# A helical minibinder against a Novosphingobium PRC-barrel domain

The binder covers a patch of strands and loops on a PRC-barrel domain-containing protein from Novosphingobium. The surface is rich in arginine and lysine, with a few hydrophobic side chains among them. All structures and binding outcomes here come from computation, not measurement.

Target sequence: MKSLLLALTALTLSAPAFAADAPVIDRNEAIFSAEGTKLGKIDRVLPGADGTASTVRVIYRGKFITIPVQTLSTGEKGLTTSLTNAELKKL

Starting binder, 78 residues: ESMVERYFKRIMRLVRRIYRVLRNNGIDDSEAYTYARAVREEAKEAHEAGDLETLIDVYENMWKFIRSRKKLKILFGV

A model of the two together, with the target as the first chain:
């Protein structure tokens, strides 16, 4: 009884809560590259055809770049793109 | 003085100019300020980190932006 209860509790506690939800995206939120480099803050959230966020525009190295929302997730430092620094410089 | 300091000072002078260029081209205060603030903040961080590559890129991109009415029109809808 006690050992079975501990096993069930451990399984429940070990069930990760993270659903693969799209991150909340707000204007002025900082974005980080895949390598953890701070890119800057979101200048705009650009809608897609259905009215939902499709890309974010960031001012990076004095240049406007657009980052697909599909590349974004919540990392340790905050909102993070899966694009590398090299990929971002090409945009 | 170092190249880092030289580029940082150039960027800071250019920030005021780019704000005025944007305003004179019909871009509203909020958007002009957002761009100017963003490049100023990025330059300050690069300056503190001694990141010459970033400072050069910021300076060159601001200059390309100032010289191109096509980019102004596309990005700000003017």
């Amino acid at each position: 009884m006690k050992s079975l209860l501990l096993a069930l509790t451990a399984l429940t506690l070990s069930a990760p809560a993270f659903a693969a939800d799209a991150p909340v995206i707000d204007r002025n939120e900082a974005i980080f590259s895949a390598e953890g480099t701070k890119l800057g803050k979101i200048d705009r959230v650009l809608p897609g055809a259905d009215g939902t966020a499709s890309t974010v525009r960031v001012i990076y190295r004095g240049k406007f770049i657009t980052i697909p929302v599909q590349t974004l997730s919540t990392g340790e430092k905050g909102l993070t793109t899966s694009l590398t620094n090299a990929e971002l410089k090409k945009l | 003085e170092s190249m880092v300091e030289r580029y940082f000072k150039r960027i800071m002078r250019l920030v005021r100019r780019i704000y005025r260029v944007l305003r004179n081209n019909g871009i509203d205060d909020s958007e002009a300020y957002t761009y100017a603030r963003a490049v100023r903040e990025e330059a300050k961080e690069a300056h503190e980190a001694g990141d010459l590559e970033t400072l050069i890129d910021v300076y060159e991109n601001m200059w390309k932006f100032i010289r191109s009415r096509k980019k102004l029109k596309i990005l700000f809808g003017v």

At the outset, binder helices 2 and 3 meet the target's I59–F64 stretch, which turns through a loop at R61 and G62, while helix 4 touches target R57 and F64. Swaps always refer to the binder. Each mutant is built on, and compared with, the current lead, meaning the best design so far.

## Helices 2 and 4

The mutant combining T34R and E45D, both in helix 2, ranks better than the start. T34 only grazes the target, whereas the longer arginine lies against target R27, despite their shared charge, and hydrogen-bonds to the backbone of target R27 and I42. D45 turns a marginal contact with target K38 into a salt bridge. Either swap could account for the gain, and both enter the current lead.

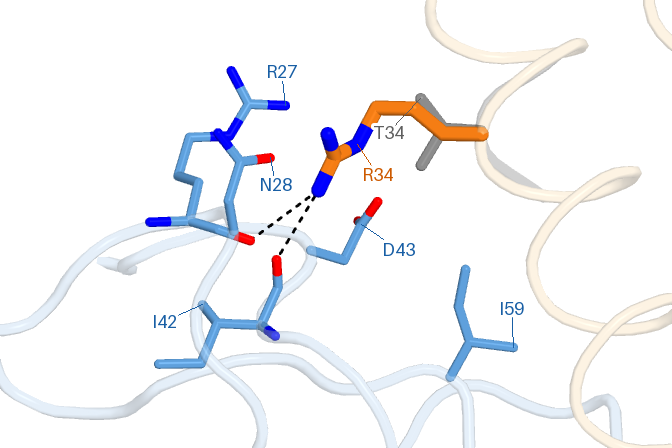
T34R beside target R27, N28, I42, D43 and I59, with the old side chain gray, the new one orange and target residues blue. Throughout, dashed lines are the polar contacts of just the one model drawn; the text counts only contacts that most of the models share.

F76L, in helix 4, is predicted to be tolerated, with no real change in rank. Leucine loses the aromatic ring's contact with target F64, but binder Y35 picks up packing on that residue, which may compensate. The lead keeps F76.

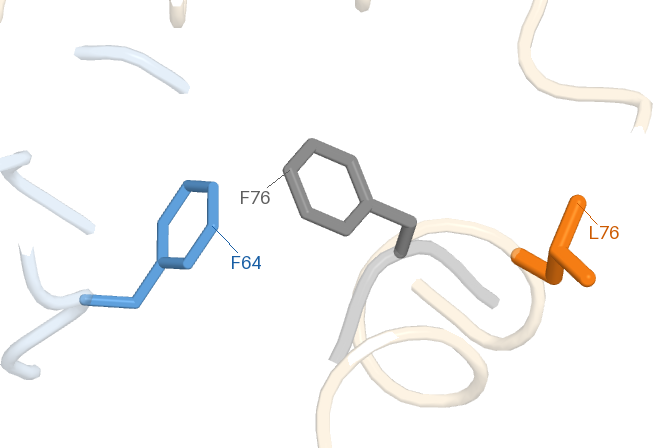
F76L and target F64.

Together, E31D and T54F are predicted to boost binding. In helix 2, the shorter D31 keeps the salt bridge to target R44 but gives up the one to target R27. In helix 3, T54 hardly reaches target R61, while phenylalanine rests on both Y60 and R61. A ring suits the flat faces of tyrosine and arginine, though its contribution is not isolated here. Both swaps are carried forward.

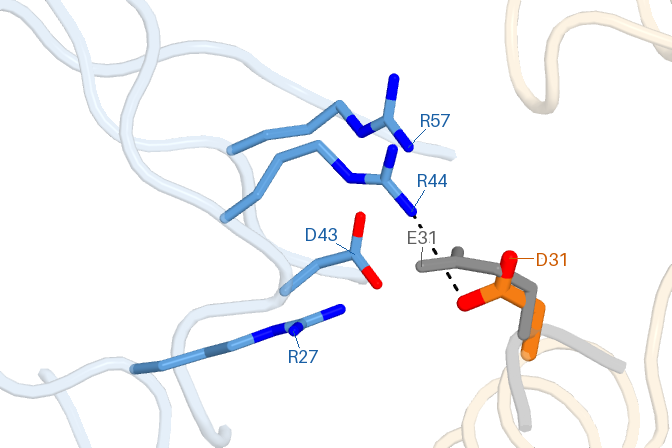
E31D with target R27, D43, R44 and R57.

## Around the target's R61 loop

D57N with N61G, both in helix 3, comes out level in the prediction. N57 replaces a salt bridge to target R61 with a hydrogen bond and packing. Glycine loses N61's hydrogen bond to that residue's backbone and most of its contact with target G62 and K63. Binder M62 and F65 settle onto those two, perhaps offsetting the loss. Neither swap is kept.

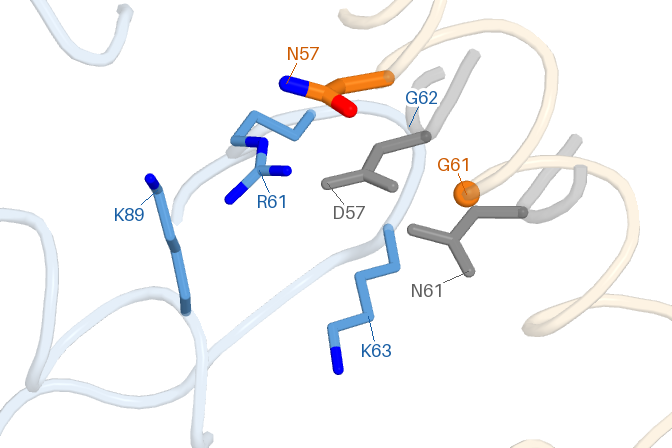
N61G and D57N near target R61, G62, K63 and K89.

The R37K and V58D mutant ranks far worse. K37, in helix 2, has no lasting target contact, whereas R37 sits near the like-charged target K41. D58, in helix 3, adds a salt bridge to valine's packing on target R61, but binder F54 loses target Y60 and R61, and binder E42 also leaves Y60. The new charge pair may come at the cost of the surrounding fit. The lead stands.

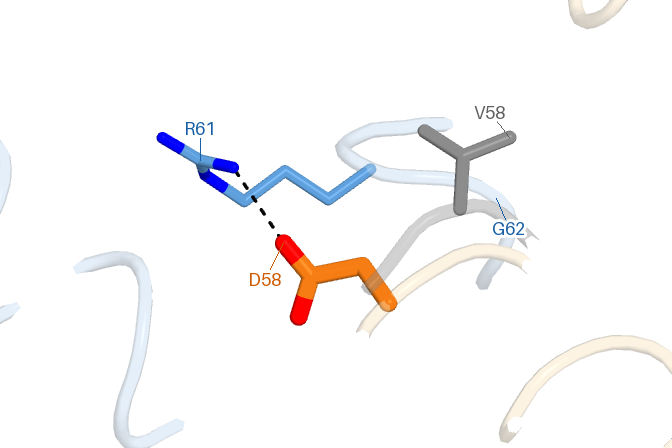
V58D beside target R61 and G62.

Pairing R34V with E42Y in helix 2 is predicted to be highly damaging. Valine touches target R27 but loses the salt bridge that R34 makes with target D43 in this lead. E42 hydrogen-bonds to the backbone of target R61 and G62; tyrosine keeps only the G62 bond and packs on target G40, I59 and R61, leaving Y60. Added bulk seems a poor substitute for these polar contacts, and the pair is dropped.

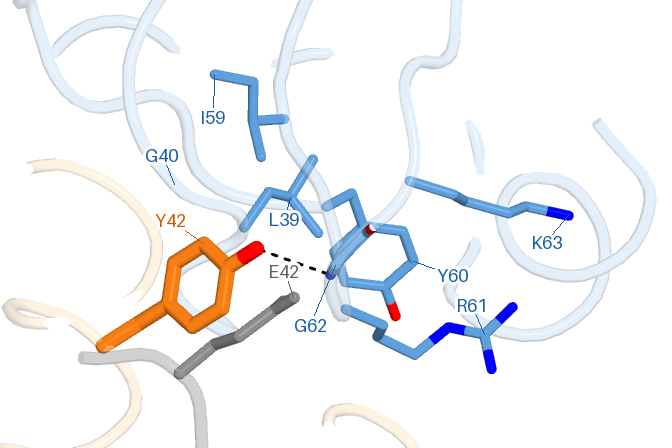
E42Y with target G40, I59, Y60, R61 and G62.

D31H plus E42S also underperforms badly in silico and is discarded. Histidine hydrogen-bonds to target D43 and R44 in place of aspartate's salt bridge to R44. Serine is apparently too short to reach the loop and loses all of E42's steady contacts. As with both preceding mutants that rank far worse, binder F54 comes off target Y60.

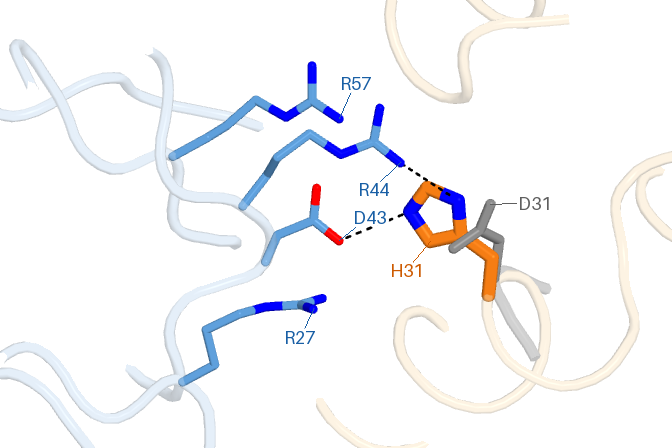
D31H among target R27, D43, R44 and R57.

## The periphery and the contacts around target F64

I18T in helix 1 and I74E in helix 4 together come out ahead in the prediction. Neither position holds a steady target contact before or after, and binder E42 even loses its packing on target R61, so the contacts do not explain the gain. Both swaps join the current lead.

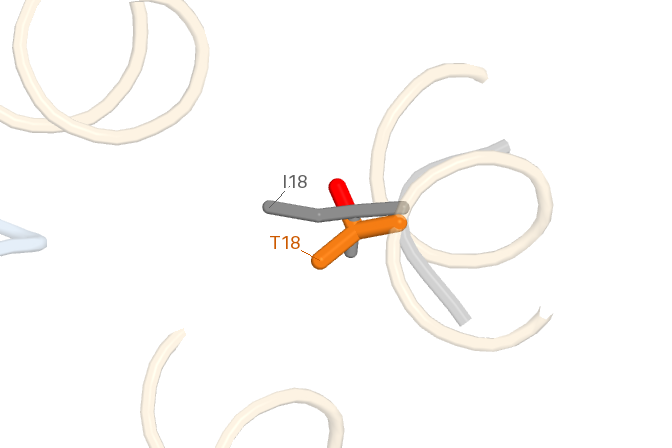
I18T, with no target residue close enough to be drawn.

N61G combined with L75I is predicted to diminish binding sharply and is not adopted. In the lead, N61 grips the target's R61–K63 segment, while L75 packs on target R57 and F64 and bonds to R57 through its backbone. The mutant has no reliable modelled placement, so its contacts are unknown. Since N61G is tolerated alongside D57N in an earlier lead, any cost of glycine seems to depend on context.

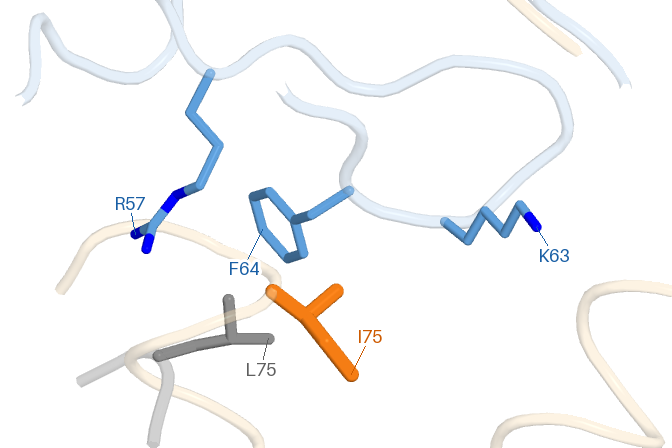
L75I, laid onto the earlier design's pose, with target R57, K63 and F64.

The helix 3 pair F54Q and F65L ranks about the same as the lead, which is retained. Glutamine still lies on target R61 but loses Y60, and leucine only brushes target F64, where F65 packs. A salt bridge from binder R34 to target D43 reappears and may compensate. Neither ring looks indispensable.

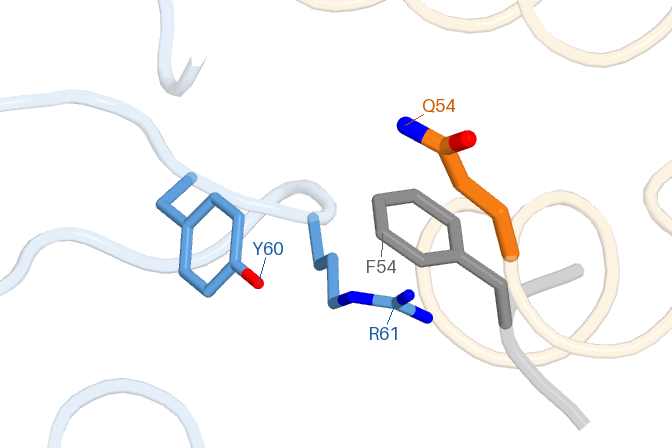
F54Q beside target Y60 and R61.

With Y35F and F76W, the design falls far behind in the prediction, and neither swap is kept. Y35 packs on target I59, G62 and F64 and hydrogen-bonds to the G62 backbone, while F76 rests on target F64. Phenylalanine lacks tyrosine's hydroxyl, and tryptophan needs more room than F76. Either could matter, but the modelled complex is too uncertain to tell.

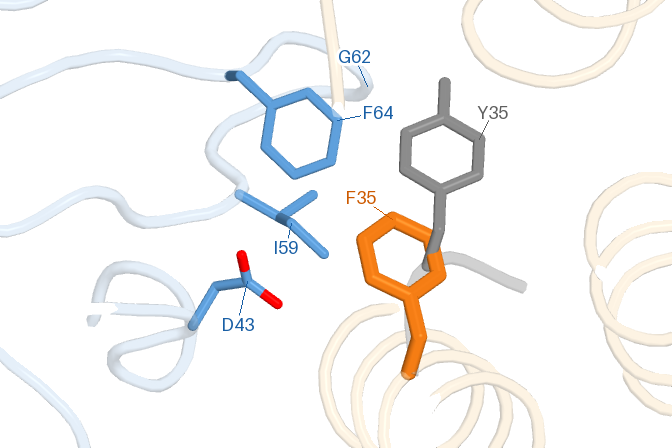
Y35F with target D43, I59, G62 and F64.

L75I alone is predicted to be tolerated, leaving the lead unchanged. Isoleucine preserves both the backbone hydrogen bond to target R57 and the packing on R57 and F64. The earlier drop with this swap therefore probably stems from N61G or from the combination.

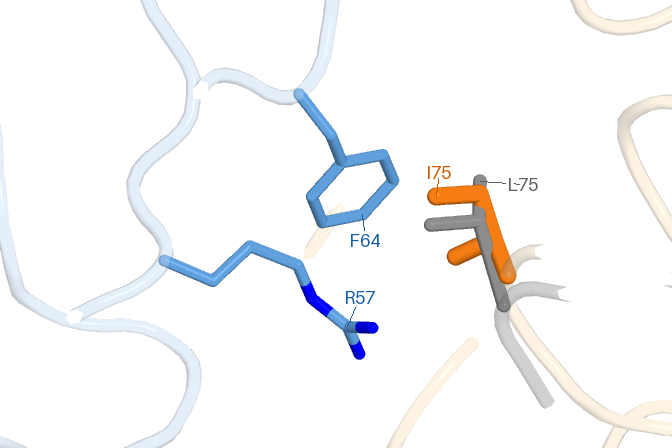
L75I against target R57 and F64.

## The flanks of the interface

R34T and E74I, which restore two starting residues, rank far worse and are set aside. Threonine removes the long side chain that packs on target D43, while position 74 has no steady target contact in the lead. No dependable binding geometry emerges, and the two effects cannot be separated.

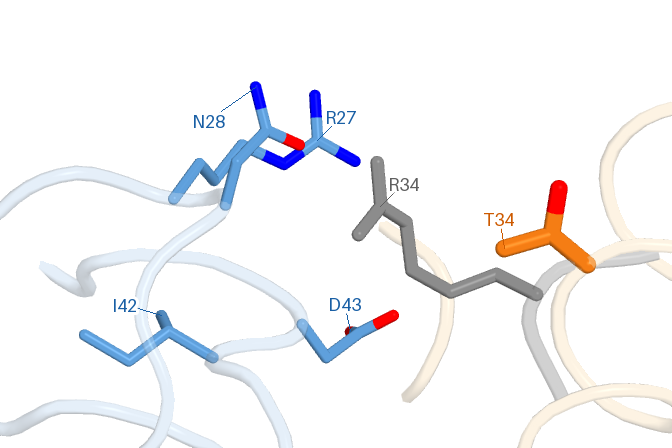
R34T, laid onto the earlier design's pose, with target R27, N28, I42 and D43.

In helix 4, L75W with F76L underperforms in silico and is not kept. Tryptophan still touches target F64 but loses both the packing and the backbone bond to target R57, and L76 again lets go of F64. Because F76L alone is neutral in an earlier lead, the bulky W75 is the likelier cause.

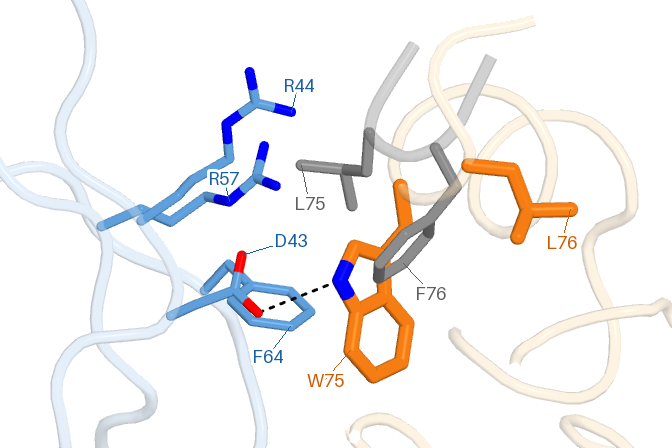
L75W and F76L near target D43, R44, R57 and F64.

F54S with M62Q, in helix 3, is predicted to be severely damaging, so the lead holds. Serine removes the ring covering target Y60 and R61, and glutamine replaces a methionine that only skims target G62. The mutant cannot be placed with confidence. Given that F54Q is tolerated, serine may be too small, or M62 may support the binder's own fold.

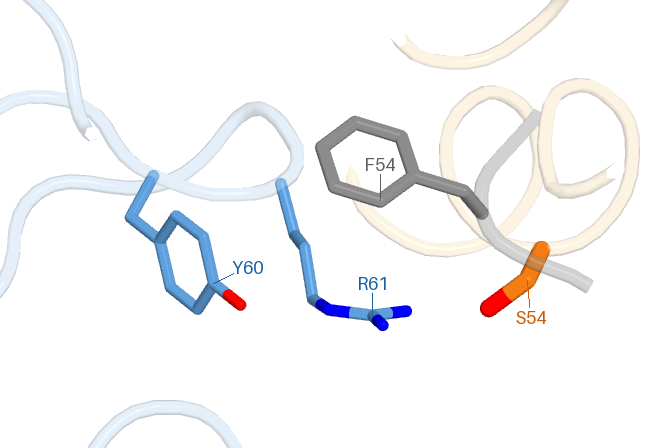
F54S, laid onto the earlier design's pose, with target Y60 and R61.

The R34E and N61Y mutant comes out far behind in the prediction and goes no further. E34 loses arginine's packing on target D43, an acid likely to repel it, and just grazes target I59. Y61 keeps contact with target K63 but loses the G62 packing and the bond to the target's R61 backbone. Binder L75 also stops packing on target R57.

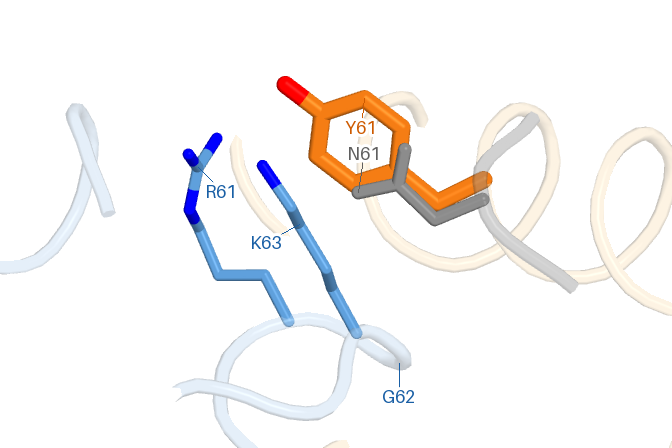
N61Y beside target R61, G62 and K63.

R37S, in helix 2, is predicted to be advantageous and becomes the current lead. Serine makes only faint contact with target K41, but it removes a positive charge from beside that lysine. Nearby, binder R34 gains packing on target R27 and hydrogen bonds to target N28 and the I42 backbone. Less repulsion plausibly lets the helix settle more closely.

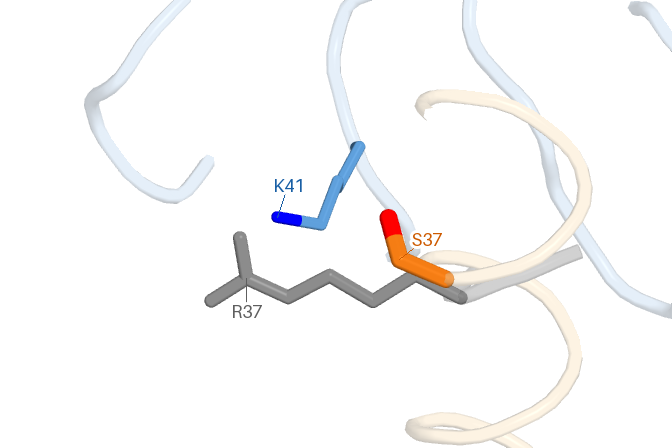
R37S and target K41.

## The whole interface

The best design overall carries I18T, E31D, T34R, R37S, E45D, T54F and I74E. It ranks far better than the start, with a confidently predicted interface.

Final binder: ESMVERYFKRIMRLVRRTYRVLRNNGIDDSDAYRYASAVREEAKDAHEAGDLEFLIDVYENMWKFIRSRKKLKELFGV

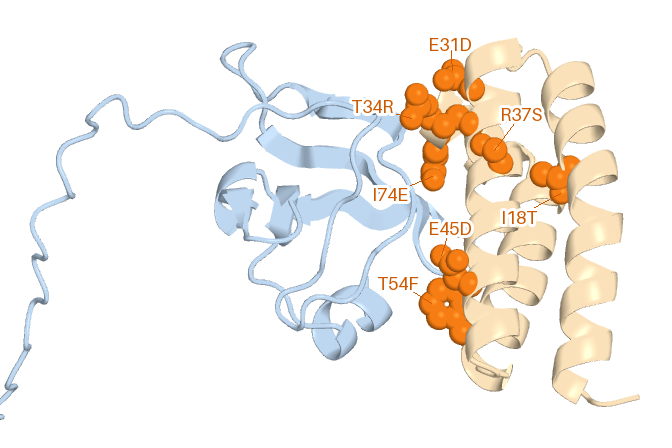
The final complex, with the target pale blue, the binder pale orange and side chains that differ from the start as orange spheres.

The predictions favor a binder that holds the target's R61–G62 backbone through polar side chains, here Y35, E42 and N61, and surrounds them with packing. Binder Y35 and A38 cover target I59, F54 and V58 lie on target R61, and Y35, F65, L75 and F76 gather around target F64. Position 75 accepts leucine or isoleucine, while 54, 65 and 76 each tolerate some non-aromatic replacement.

At the edges, binder acids D31, E41, D57 and E53 pair with target R44, K41, R61 and K89, respectively. Arginine is favored at binder position 34 despite the basic surface, probably for its reach and hydrogen bonding, while position 37 does better small and neutral.

The predictions argue against a positive charge facing target K41, a bulky residue at binder position 75, and an extra acid at 58. They also caution against replacing binder R34, Y35 or E42, although that evidence comes only from paired swaps.